How does a binder hold a surface where small nonpolar side chains lie right beside long, positively charged ones? It has to cover the first kind without stranding the second away from water or a countercharge. That is the problem posed by our target, a thioredoxin domain-containing protein from Lachnospiraceae, at a site made of helical surface and neighbouring loops.

Here is the target: MMYNDGESMRNDGESMRIEVKQYGSETCAPCVAIRRKLEEWQRAHPTVKYSYLPIEVHQEEAAQKGILSVPTVIAEIDGTEVARESGYFSLDKMLARLERYMKMAGETEL

And here is the starting binder, a nanobody: QWQLVESGGGLVQAGGSLRLSCTASGFILSTLGNGWYRQTAGNEREWVAFIDEDGDTYYADSVKGRFTISRDNAKNTVYLQMNSLKPEDTAVYYCAAHLKPSSPDPDYWGQGTPVTVSS

Residues are numbered sequentially along each chain, not by an antibody scheme. Every structure and binding outcome here is a computational estimate, and none has been measured.

At the start, the binder's W47 in the framework and F50 and Y58 in CDR2 cover the target helix around A29, V32 and A33. Its D52, D54 and D56 form salt bridges with target K37, and its E53 hydrogen-bonds to target Y88. CDR3 reaches the target's C28, P30, V70, Y88 and F89. Each trial makes replacements in the running best, initially this design, and is compared with it.

We begin with Y58->F in CDR2 and K100->P in CDR3, and computed binding goes down. F58 keeps the tyrosine's contacts with target V32, A33 and R36. P100 still meets target Y88 but loses F89, and binder E53 no longer rests against Y88, although binder S102 gains a hydrogen bond to the backbone of target G87. Thinner packing around this target loop may be the cost, but the two replacements are not separated.

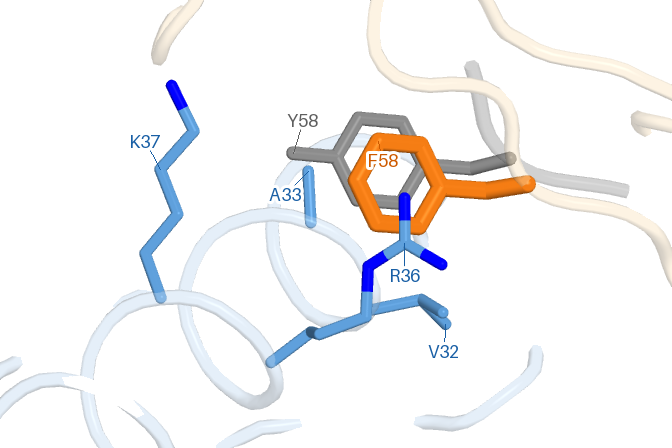
Y58->F beside target V32, A33, R36 and K37, with the old side chain gray, the new one orange and target residues blue. Here and below, any dashes link polar atoms that lie close in one sampled model; the description keeps to bonds found in a majority of the models.

The second trial pairs E53->D in CDR2 with K100->N, giving a far poorer predicted binder. The original side chains both lie against target Y88, with E53 also supplying a hydrogen bond. Shorter ones might fail to reach it, but the variant cannot be placed reliably on the target, so that remains a guess.

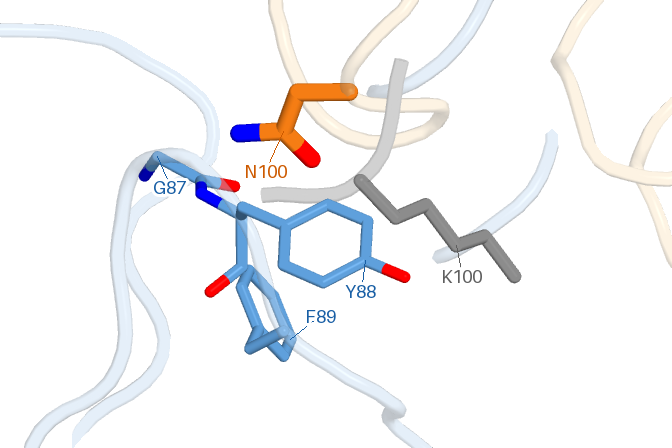
K100->N near target G87, Y88 and F89.

Next come H98->F and P104->R, both in CDR3, and together they are expected to help. F98 sits against target P30 as the histidine did, offering the proline a less polar ring. R104 preserves the contacts with target C28 and V70 and adds a hydrogen bond to T27, which a proline side chain cannot make. Either change could be responsible, and both enter the running best.

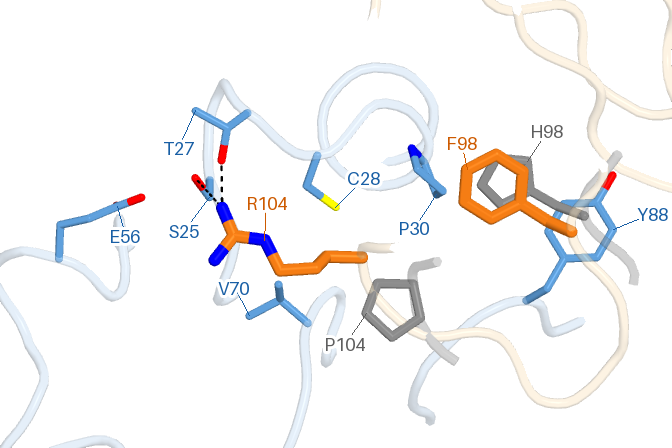
P104->R and H98->F with target residues including T27, C28, P30 and V70.

Staying in CDR3, we have L99->G and S103->G, and computed binding goes up. L99 only grazed target Y88, and G99 has no lasting contact. Position 103 still brushes target P30 and V70, and now G87 too. Target Y88 actually loses its hydrogen bond from binder E53 and its packing with binder K100, so the contacts do not explain the gain. Perhaps glycine lets the loop adopt a less strained shape. Both glycines are carried forward.

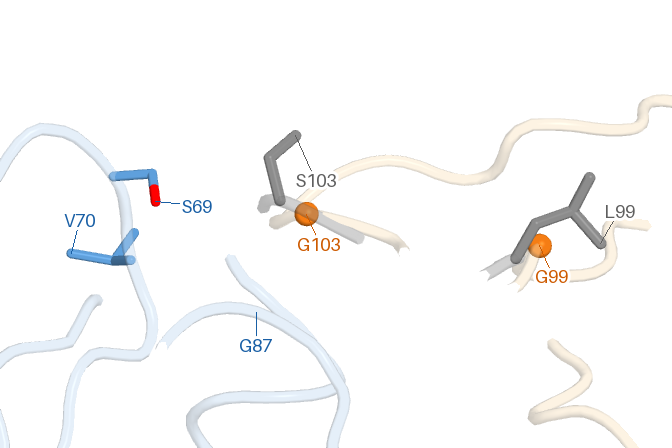
S103->G and L99->G, shown with target S69, V70 and G87.

In the fifth trial, T57->A and Y58->F in CDR2 leave predicted binding about where it was. The backbone hydrogen bond from position 57 to target R36 disappears, and F58 retains target A33 and R36 while letting go of V32. Neither that bond nor the tyrosine hydroxyl seems essential here. The running best keeps T57 and Y58.

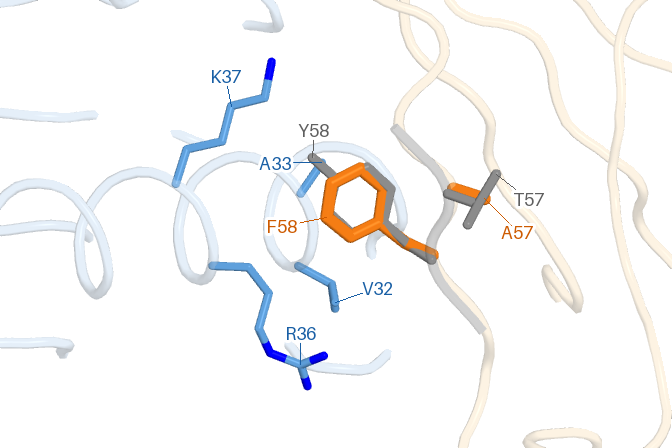
Y58->F and T57->A alongside target V32, A33, R36 and K37.

Combining G33->E in CDR1 with Y58->F is expected to hurt badly. Binder G33 lies at the edge of target Y88 and binder Y58 on the helix, but the variant yields no trustworthy arrangement to compare. Since F58 was tolerated a moment ago, suspicion falls on the glutamate, which brings bulk and charge where there was no side chain.

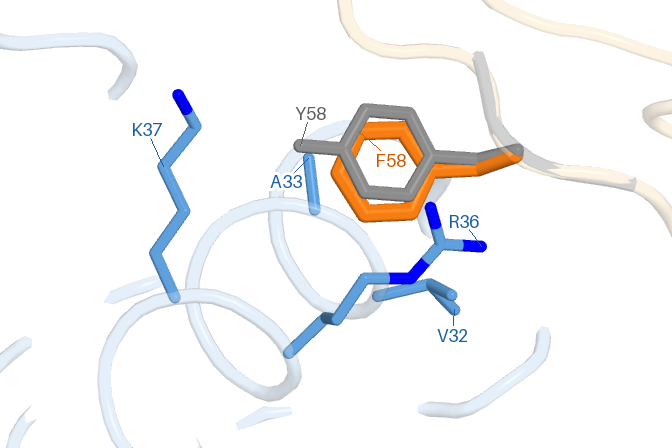
Y58->F laid onto the earlier design's pose, with target V32, A33, R36 and K37.

Back in CDR3, G103->T with R104->F is predicted to destabilize the complex. Like the arginine in the running best, F104 contacts target C28 and V70 and shares a backbone hydrogen bond with V70. T103 loses a glancing contact with target G87, while binder D52 gains contacts with target Y88. These shifts explain little. The branched threonine may restrict the loop, or the arginine's polar tip may be missed.

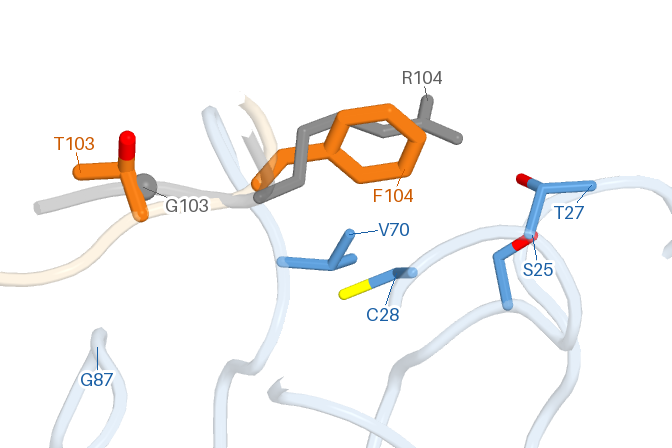
R104->F and G103->T among target S25, T27, C28, V70 and G87.

The eighth trial brings D56->Q in CDR2 and F98->G in CDR3, and computed binding falls sharply. No dependable model of this complex emerges. Chemically, glutamine lacks the charge for the salt bridge to target K37, and glycine has no ring to cover target P30. We cannot say which loss matters more.

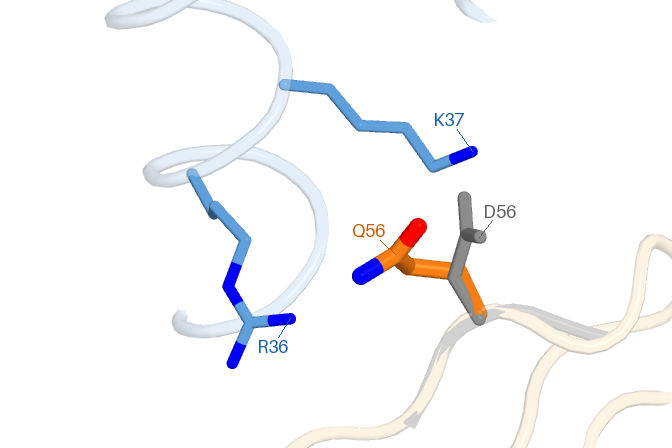
D56->Q superimposed on the earlier design's pose, next to target R36 and K37.

Now a single replacement, Y58->L, which makes a much poorer predicted binder. The tyrosine spans target V32, A33 and R36, whereas the leucine variant's position on the target is uncertain. Being hydrophobic is apparently not enough. A flat ring probably fits across these side chains in a way that branched leucine cannot.

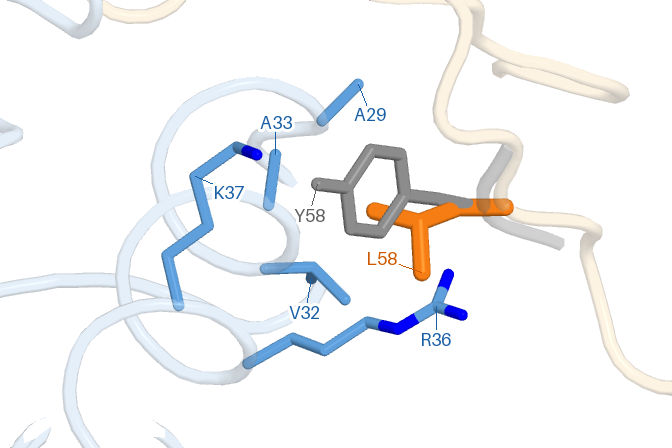
Y58->L facing target A29, V32, A33, R36 and K37.

At the same position, Y58->E is predicted to destabilize the complex greatly. Glutamate touches the same three target residues and even forms a salt bridge with R36. But amid rearrangements around target Y88, binder D54 loses its bridge to target K37, and binder T57 its backbone bond to R36. One new ion pair seems poor compensation for the ring, especially in a loop already rich in acids.

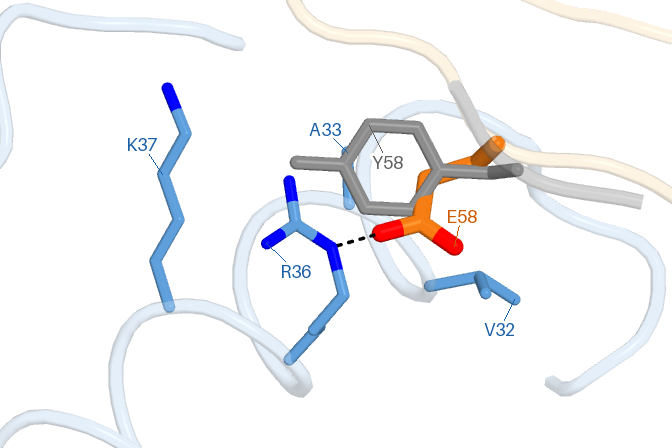
Y58->E with target V32, A33, R36 and K37.

With F98->M in CDR3, computed binding is essentially unchanged. Methionine keeps the contact with target P30 and reaches Y88, and binder E53 regains its hydrogen bond and packing there. A flexible nonpolar side chain can apparently stand in for this ring, though the added contacts bring no clear benefit. F98 stays in the running best.

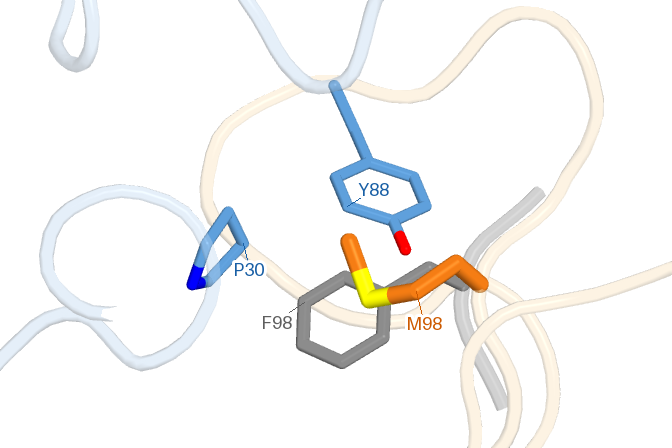
F98->M beside target P30 and Y88.

The twelfth trial, F98->H with R104->S, is expected to hurt. H98 meets target P30 and now Y88, while S104 keeps the contacts with target C28 and V70, backbone bond included. Binder E53 and K100 also gain contacts with Y88, so the modelled interface offers no obvious cause. Histidine's greater polarity and serine's shorter reach are both candidates.

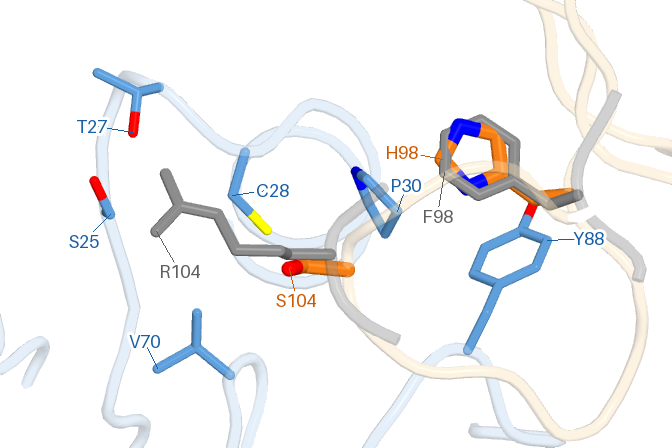
R104->S and F98->H with target residues including T27, C28, P30, V70 and Y88.

Then we have P101->Y in CDR3, and the result is a better predicted binder. Neither residue makes a persistent contact with the target. The changes appear elsewhere, as binder G33 gains a backbone hydrogen bond to target Y88 and binder E53 both bonds to that tyrosine and lies against it. The effect looks indirect, perhaps because removing proline's constraint lets the loops settle differently. Y101 joins the running best.

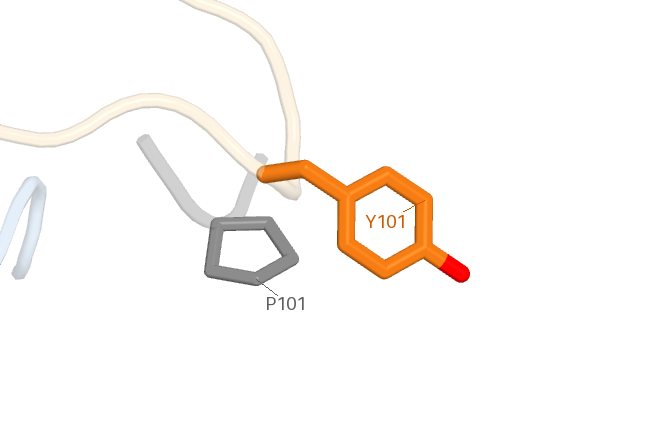
P101->Y, with no target residue close enough to be drawn.

Returning to CDR2, Y58->W sends computed binding steeply down. Tryptophan keeps target A33 and R36 but trades V32 for K37. The salt bridge from binder D54 to K37 is lost, as is the backbone bond from binder T57 to R36. The larger ring plausibly sits differently on the helix and disturbs its polar neighbours.

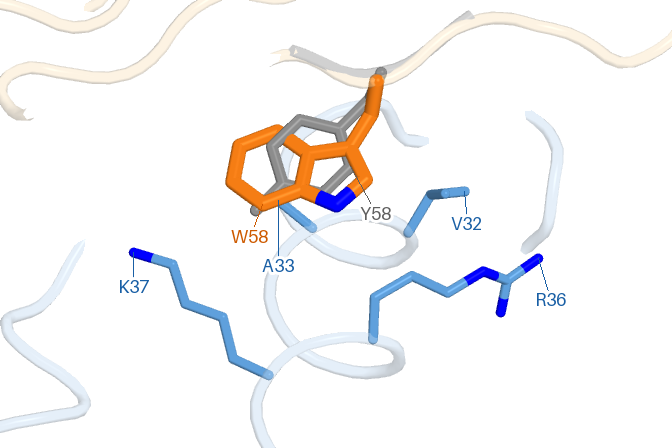
Y58->W next to target V32, A33, R36 and K37.

Together, G33->K in CDR1 and F98->Y in CDR3 are expected to hurt a great deal. K33 lacks the glycine's backbone bond to target Y88, and Y98 touches target P30 alone, where F98 in the running best also reaches Y88. Binder F50 shifts from Y88 to P30, and binder E53 lets go of Y88 too. Either replacement could be at fault, though the earlier glutamate result also suggests little room at binder position 33.

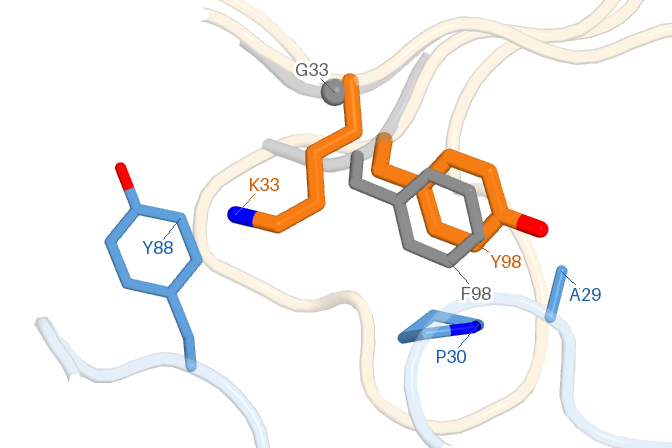
F98->Y and G33->K around target A29, P30 and Y88.

The sixteenth trial is E53->Y in CDR2, which lowers computed binding. The new tyrosine still lies against target Y88, but hydrogen-bonds to it through the backbone. Binder G33 loses its own bond to Y88, and binder R104 its packing against target V70. Binder F50 gains target P30, and binder D54 escapes the like charge of target D92, but apparently neither makes up for the losses.

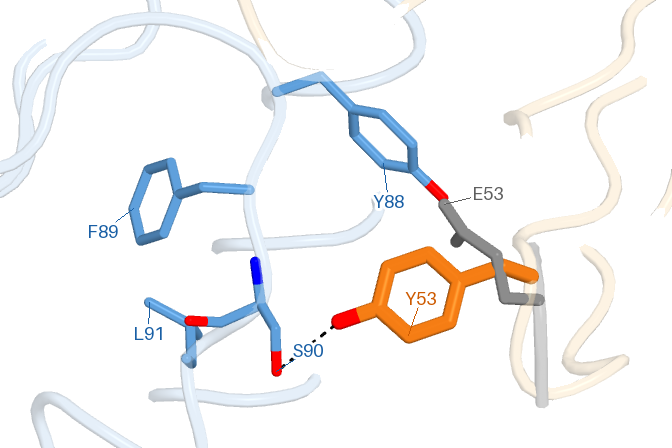
E53->Y near target Y88, F89, S90 and L91.

In CDR3, F98->H with G103->S gives a poorer predicted binder. H98 holds target P30 but loses Y88. S103 gives up light contacts with target P71, G87 and Y88 while picking up S69, and the backbone bond from binder G33 to Y88 goes. A looser enclosure of that tyrosine is a reasonable explanation, although we cannot assign it to one replacement.

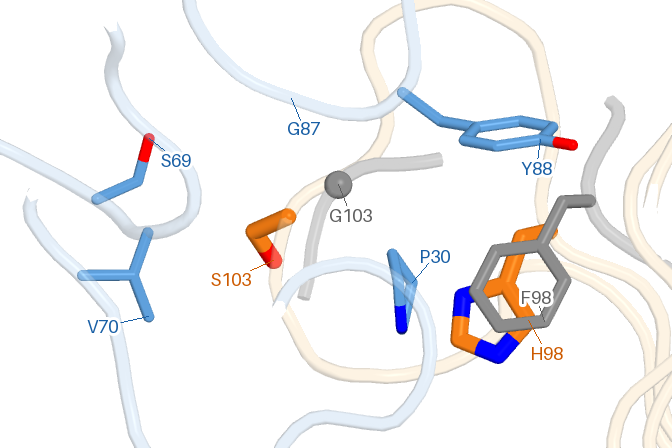
G103->S and F98->H with target P30, S69, V70, G87 and Y88.

The best design overall therefore carries H98->F, L99->G, P101->Y, S103->G and P104->R, all in CDR3, and is a far better predicted binder than the start.

Its sequence is: QWQLVESGGGLVQAGGSLRLSCTASGFILSTLGNGWYRQTAGNEREWVAFIDEDGDTYYADSVKGRFTISRDNAKNTVYLQMNSLKPEDTAVYYCAAFGKYSGRDPDYWGQGTPVTVSS

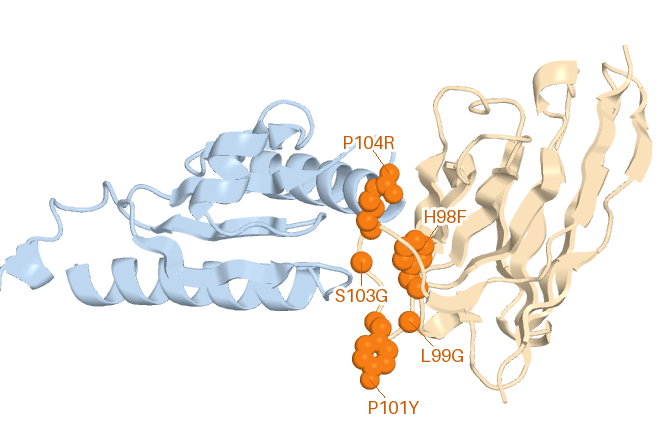
The whole final complex, with the target pale blue, the binder pale orange and side chains that differ from the start as orange spheres.

So what does this target want from a binder? Along its helix, the predictions favor an aromatic cover from binder W47, F50 and Y58, with D52, D54 and D56 answering the charge of target K37. Of these, only position 58 is varied on its own, and it appears to need a single six-membered ring. Tyrosine serves and phenylalanine can be tolerated, while leucine, glutamate and tryptophan carry large predicted costs.

Around target P30 and Y88, the predictions favor phenylalanine or methionine at binder position 98, glutamate at 53 and glycine at 33, with the backbone of binder S102 bonding to that of Y88. Near target T27, C28 and V70, they favor a CDR3 presenting R104, in a loop with G99, Y101 and G103, though several of these preferences rest on paired replacements. They argue against long charged residues at binder position 33, and against accepting a new salt bridge or extra contact at the expense of the fit around it.